Scientist: An alanine sits just past a helix near the target's C-terminus, followed by a pair of glycines. That stretch belongs to the site a nanobody faces on this Uma2 family endonuclease from Cyanophyceae.

The target is MVVEVVSTNWDDDYYTKQGKYEGIGIPEYWVVDYLGLGAKKFTGNPKQPTISIYQLIDGEYQVTQFRSSDRILSATFPELNLTAEQIFQAGGLPT

The starting nanobody, numbered sequentially rather than by an antibody scheme, is QVQLQESGGGLVQPGGSLRLSCAASGTSSSLPLMGWYRQAPGKERELVASILLESLIKYAESVEGRFTISRDNVKNTLYLQMNSLKPEDTAMYYCRDFNSNSWGQGTQVTVSS

In silico complex, binder last:
């Protein structure tokens, strides 16, 4: 799997890299947008910190988004018992 | 139940190095998010470094460039390599597993001339 952290070039993570990793068959791709920089369709309305997890199903990515107290669901790590905000706090997100 | 045991603390001169270890037991599964904390006398416990899945690493600003967090999944062990140690790094160092919210008992690091 691959994990990317969003910066000012957020379109690269959500579009370019997502298409690349889907194309080469990466089973799971995480976009960690800890500042809520992506467009509202990725980070919500209003924008907020968001983890997007892309799962490769029949050759296509299916995305699930996690925010706030949402528990992360990962096929690669089914034992994971962390919320999105716990990951942001460990990653140095201001709260 | 996850059990954590820190080791590798000690007395060291300024500019010296130490390597802390945290052995995890009581689980057969991976520990996806772990970290090192420290608490100096009279201060609150603070996050020093954290590691998610060997991919997402975070350091406190005060230790960045000097400390390195790593893990050995075969030994189920978390490490903290501490270089260029300063007197202000003197603290009790604790290992944490975020998934279970488990803590070790700590290992003392003392940096003194």
């Amino acid at each position: 799997m691959v994990v990317e952290v969003v910066s000012t070039n957020w379109d690269d993570d959500y579009y370019t890299k997502q298409g690349k990793y889907e194309g080469i068959g990466i089973p799971e791709y995480w976009v960690v947008d800890y500042l809520g920089l992506g467009a509202k369709k990725f980070t919500g309305n209003p924008k907020q910190p968001t983890i997007s997890i892309y799962q490769l199903i029949d050759g296509e990515y299916q995305v699930t988004q996690f925010r706030s107290s949402d528990r992360i669901l990962s096929a690669t790590f089914p034992e994971l018992n962390l919320t999105a905000e716990q990951i942001f706090q460990a990653g140095g997100l201001p709260t | 139940q996850v059990q954590l045991q820190e080791s590798g603390g000690g007395l060291v001169q300024p500019g010296g190095s130490l390597r802390l270890s945290c052995a995890a037991s009581g689980t057969s599964s991976s520990l996806p998010l772990m970290g090192w904390y420290r608490q100096a006398p009279g201060k609150e416990r603070e996050l020093v470094a954290s590691i998610l899945l060997e991919s997402l690493i975070k350091y406190a600003e005060s230790v960045e460039g000097r400390f390195t967090i790593s893990r050995d999944n075969v030994k189920n062990t978390l490490y903290l390599q501490m270089n260029s140690l300063k007197p202000e790094d003197t603290a009790m160092y604790y290992c944490r597993d975020f998934n279970s919210n488990s803590w070790g008992q700590g290992t003392q690091v003392t940096v003194s001339s």

Colleague: That alanine is the target's A90. Every structure and binding outcome here is computed, not measured. Each mutant is compared with the parent sequence, meaning the best design so far.

Scientist: Take S29T/N99D. The binder's S29 in CDR1 grazes target E79, while N99 in CDR3 lies against target N81 and hydrogen-bonds to its backbone. What happens?

Colleague: Predicted binding is weaker, and no reliable pose emerges. Aspartate loses the amide's hydrogen-bond donor and brings negative charge near target E79, which may hurt, though S29T could contribute.

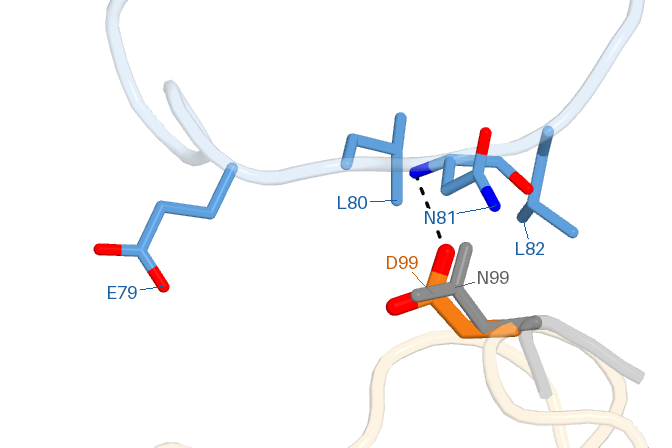
N99D near target E79, L80, N81 and L82, with the old side chain gray, the new one orange and target residues blue. Only one of the repeated predictions is pictured each time, with dashes for its possible hydrogen bonds; only those that persist from model to model count as bonds in the text.

Scientist: What about L33M/S55G? The binder's L33 in CDR1 rests on target L82 and A90, and S55 in CDR2 on target V3.

Colleague: This mutant also has weaker predicted binding, with its placement uncertain. Methionine and glycine both add flexibility, which might loosen the fit.

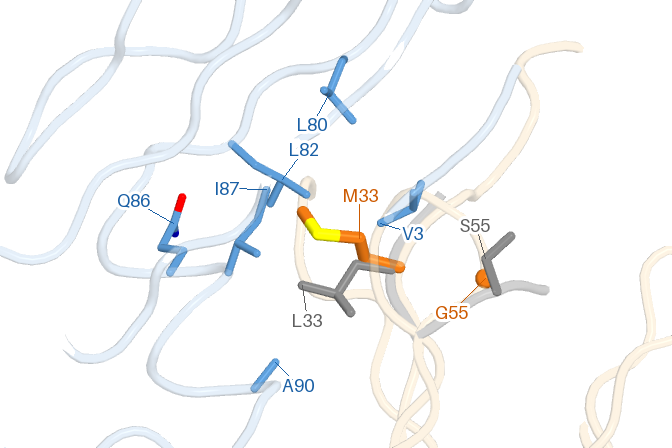
L33M/S55G overlaid on the parent's pose, near target V3, L82 and A90.

Scientist: And L56W/F98V? The binder's L56 in CDR2 meets target V5, and F98 in CDR3 meets target A90.

Colleague: Predicted binding is stronger, so this becomes the parent sequence. W56 spans the target's V5, V32, Y34 and I87, while V98 settles against target L82. The broad indole plausibly covers a hydrophobic patch that leucine only reaches the edge of, but neither substitution is tested alone.

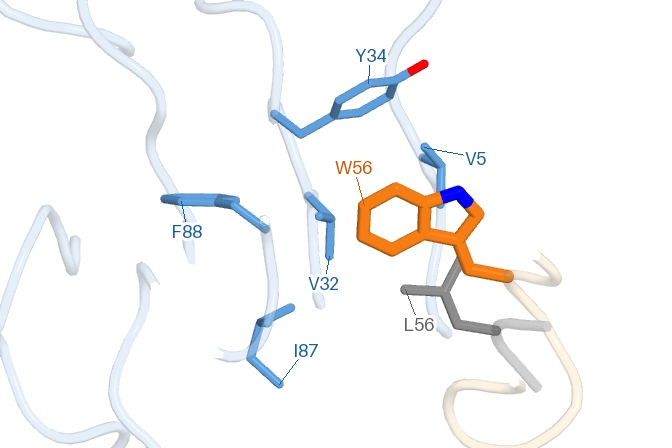
L56W among target V5, V32, Y34, I87 and F88.

Scientist: How does P32Y/N99Y fare? The binder's P32 in CDR1 touches target L80. N99 now lies along target L80, N81 and L82, still bonded to the N81 backbone.

Colleague: It is predicted to bind much more weakly, and no dependable complex appears. The tyrosines may be too bulky beside this target loop.

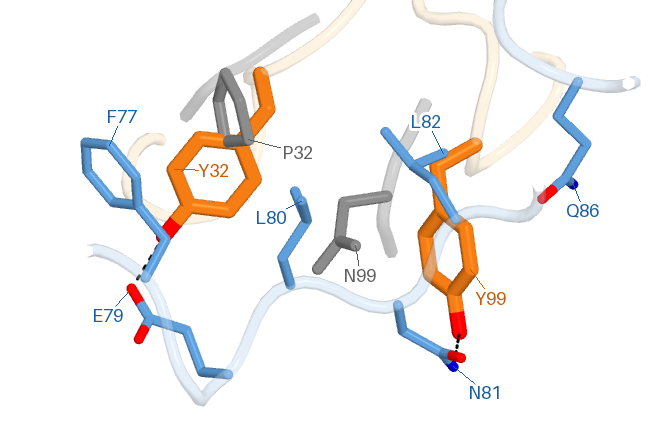
P32Y/N99Y beside target F77, E79, L80, N81 and L82.

Scientist: Suppose we make P32I/L33F/N99S, at binder positions touching target L80, L82 with A90, and the loop around N81, respectively?

Colleague: Predicted binding is essentially unchanged, so the parent sequence stays. I32 reaches the target's W30, F77, L80 and L82, and F33 adds target I87 and G91. S99 keeps the backbone bond but packs less, and binder L52 leaves target I87. Gains and losses may cancel.

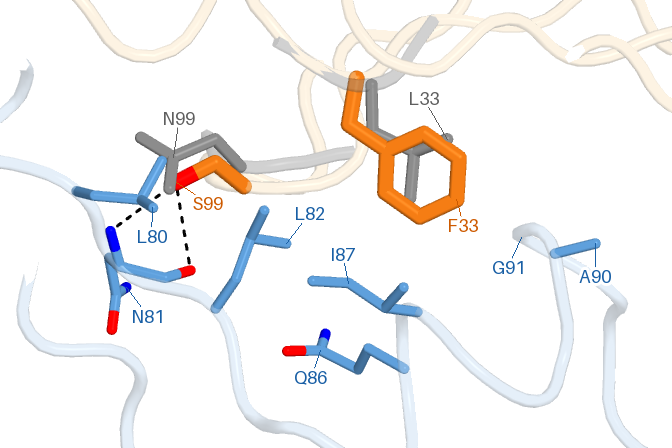
L33F/N99S near target N81, L82, I87, A90 and G91.

Scientist: Consider L33Y/L52S. The binder's L33 sits on target L82 and A90, and L52 in CDR2 on target I87.

Colleague: Much weaker binding is predicted, without a trustworthy pose. Phenylalanine fits at 33 in the previous mutant, so tyrosine's hydroxyl may be unwelcome there. Serine at 52 also gives up a hydrophobic contact.

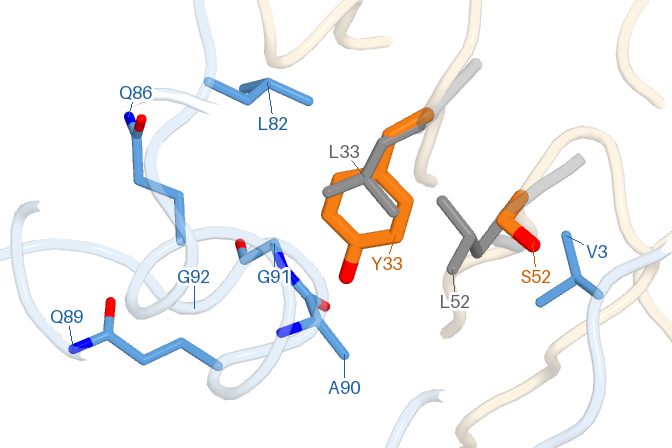
L33Y/L52S overlaid on the parent's pose, near target V3, L82, A90 and G91.

Scientist: What of S30L/V98M? The binder's S30 in CDR1 just brushes target F77, and V98 leans on target L82.

Colleague: Predicted binding comes out weaker. L30 packs against target F77 and M98 moves to target A90, while binder P32 and L52 lose target L80 and I87. Other contacts form, so this exchange doesn't clearly explain the decline.

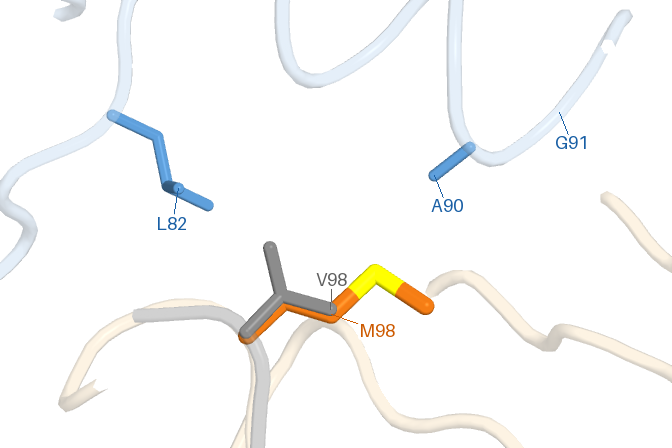
V98M beside target L82, A90 and G91.

Scientist: And L33P/L53D? The binder's L33 covers target L82 and A90, while L53 in CDR2 lies against target M1 and F77.

Colleague: That gives far weaker predicted binding and no settled pose. Proline may distort the binder's backbone, and aspartate puts a charge against nonpolar partners.

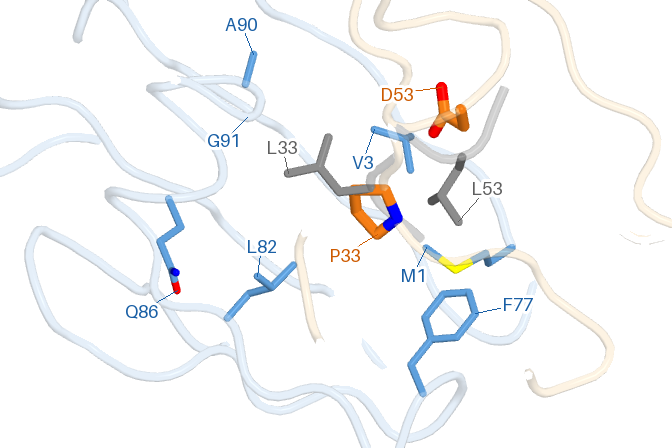
L33P/L53D overlaid on the parent's pose, near target M1, F77, L82 and A90.

Scientist: Take S50H/L52I/R96H. The binder's S50 in CDR2 hydrogen-bonds to the target's A90 backbone, L52 touches target I87, and R96 in CDR3 bonds to the target's G91 backbone.

Colleague: Predicted binding weakens. The pose shifts, with H50 keeping the bond to target A90 and I52 moving onto that alanine. H96 makes no lasting contact, perhaps because histidine lacks arginine's reach.

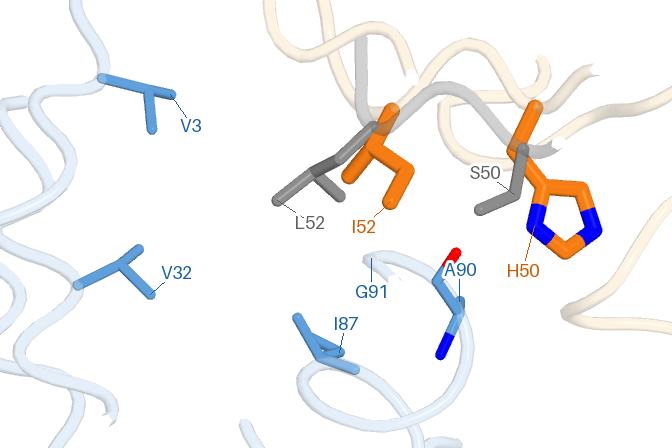
S50H/L52I near target V3, V32, I87, A90 and G91.

Scientist: How about L33A/R96H/N99L? The old binder residues pack against target L82 and A90, bond to target G91, and bond to target N81, respectively.

Colleague: The prediction is for much weaker binding, with no reliable placement. Alanine covers less surface, histidine is shorter, and leucine's side chain cannot hydrogen-bond. Any of these could matter.

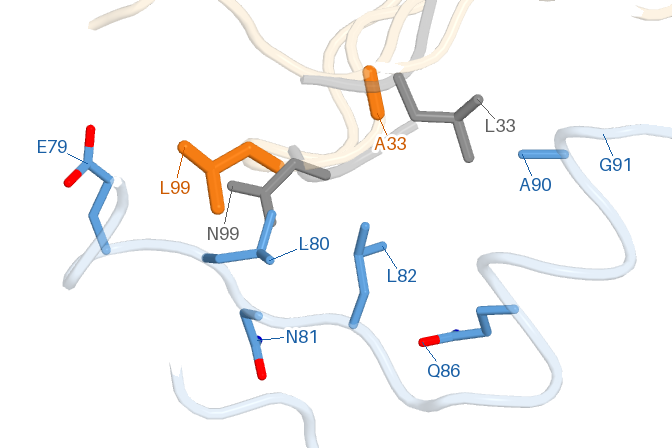
L33A/N99L near target L80, N81, L82 and A90.

Scientist: What happens with S29G/S55V/R96L? In this parent sequence, S29 hydrogen-bonds to target E79, S55 touches target V3, and R96 bonds to target G91.

Colleague: Predicted binding is far weaker, and the pose is unresolved. Glycine and leucine cannot make those side-chain bonds, which may outweigh anything valine offers target V3.

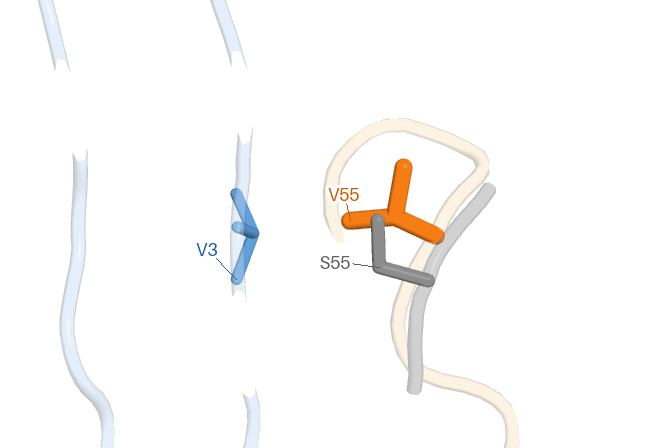
S55V beside target V3.

Scientist: And W56Y/N99Y? The binder's W56 covers target V5, V32, Y34 and I87, and N99 holds the loop around target N81.

Colleague: Binding is predicted to be much weaker, with no credible pose. Tyrosine is smaller and more polar than tryptophan, but N99Y also appears in an earlier mutant with a large drop, so W56Y may not be responsible.

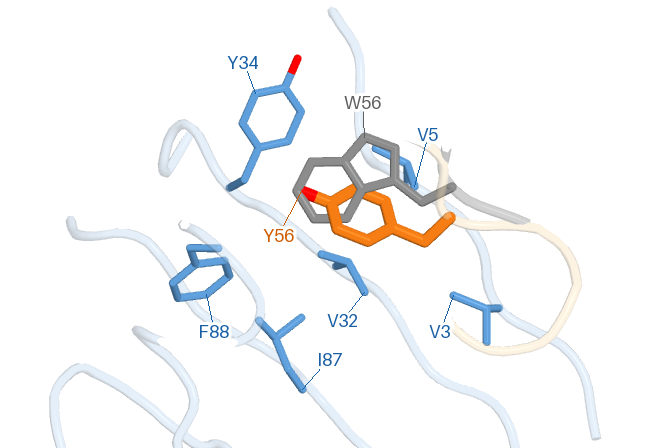
W56Y among target V5, V32, Y34 and I87.

Scientist: Consider L33F/I57K/K58R. The binder's L33 touches target L82 and A90. In CDR2, I57 has no persistent contact and K58 rests on target A90.

Colleague: Stronger binding is predicted, and this is the new parent sequence. F33 spreads over target L82, I87, A90 and G91. R58 still touches A90 and hydrogen-bonds to the backbone of target I87 and F88, while K57 stays uninvolved. Arginine suits the exposed carbonyls at a helix's end, so it may share the gain with the ring's wider packing.

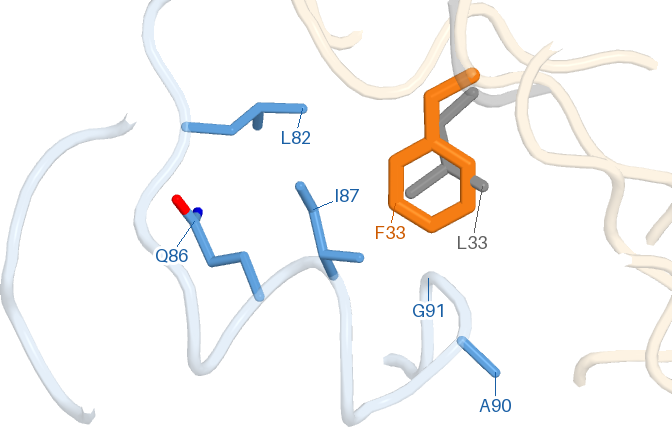
L33F against target L82, Q86, I87, A90 and G91.

Scientist: What about P32A/F33G? The binder's P32 now touches target F77, and F33 covers the patch from target L82 to G91.

Colleague: Predicted binding becomes much weaker, and no convincing complex forms. Trimming both side chains probably removes much of CDR1's hydrophobic packing.

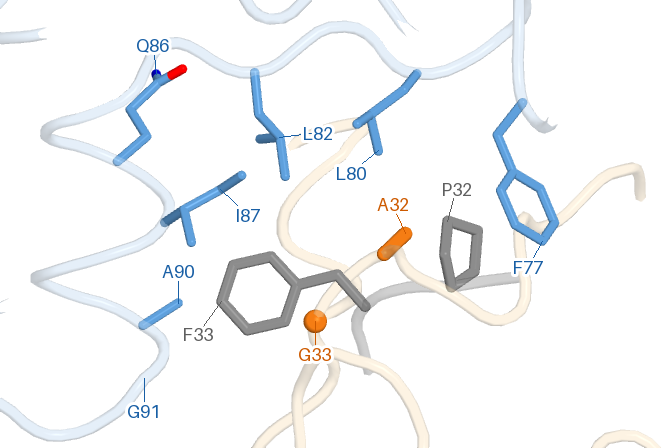
P32A/F33G near target F77, L80, L82, I87 and A90.

Scientist: And S29L/P32I? The binder's S29 only skims target E79 here, and P32 lies on target F77.

Colleague: Predicted binding is stronger, and both substitutions join the parent sequence. I32 touches target F77 and L80 together, while L29 has no stable contact. Binder S30 gains a hydrogen bond to target E79. Isoleucine plausibly bridges the hydrophobic pair better, though P32I also appears in the mutant with no net gain, so context or S29L may matter.

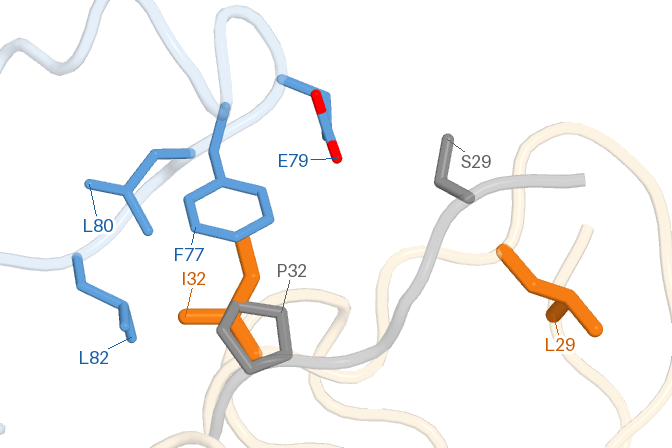
S29L/P32I near target F77, E79, L80 and L82.

Scientist: How does L53I/R96N fare? The binder's L53 touches target M1 and F77, and R96 bonds to the target's G91 backbone.

Colleague: Far weaker binding is predicted, so the parent sequence stands. I53 keeps the same partners, but N96 has no steady contact. The binder's framework residues Y37 and R45 lose target L93, and its S30 loses target E79. Every mutant replacing R96 is predicted weaker, suggesting that its long reach secures the target's tail, although it never changes alone.

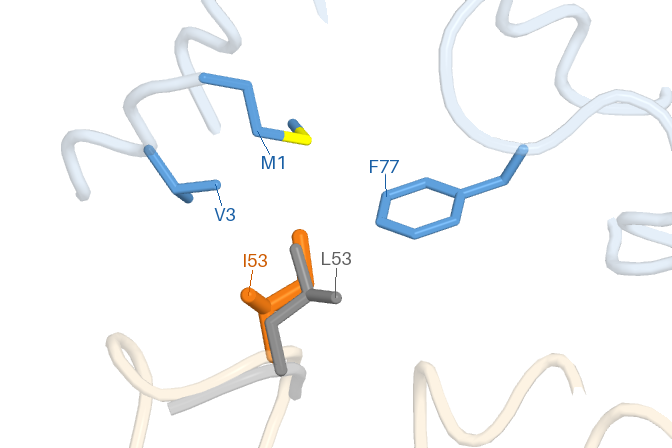
L53I beside target M1, V3 and F77.

Scientist: Which design comes out best overall?

Colleague: The one carrying S29L/P32I/L33F/L56W/I57K/K58R/F98V, with a confidently modelled interface and much stronger predicted binding than the start.

Its sequence is QVQLQESGGGLVQPGGSLRLSCAASGTSLSLIFMGWYRQAPGKERELVASILLESWKRYAESVEGRFTISRDNVKNTLYLQMNSLKPEDTAMYYCRDVNSNSWGQGTQVTVSS

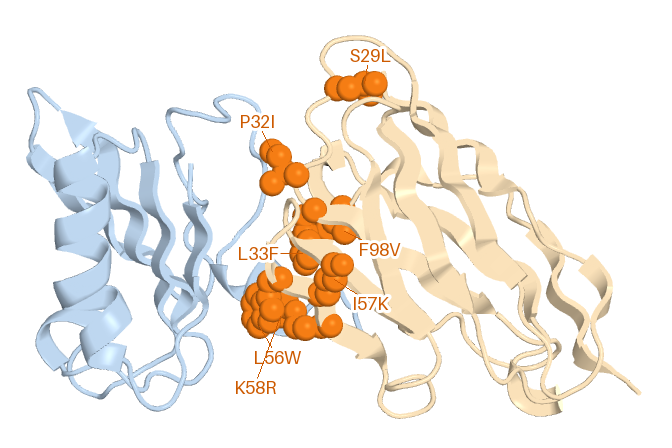
The final complex, with the target pale blue, the binder pale orange and side chains that differ from the start as orange spheres.

Scientist: So what does this target want from a binder?

Colleague: The predictions favor hydrophobic side chains matched to each patch. That means tryptophan at binder position 56 over target V5, V32, Y34 and I87, phenylalanine at 33 over target L82, I87 and A90, and isoleucine at 32 against target F77 and L80. Binder L52, L53 and V98 complete this surface, and framework Y37, R45 and W103 meet target L93.

They also favor hydrogen bonds to the target's exposed backbone: binder R58 to I87 and F88, S50 to A90, R96 to G91, and N99 to E79 and N81. A small neutral polar residue seems to suit position 99, where serine also keeps the bond to N81.

Because the substitutions come in groups, the cautions are inferences. The predictions argue against shrinking binder positions 32 and 33, putting tyrosine at either, making 52 or 53 polar, replacing R96, or placing an acidic, bulky or hydrophobic residue at 99.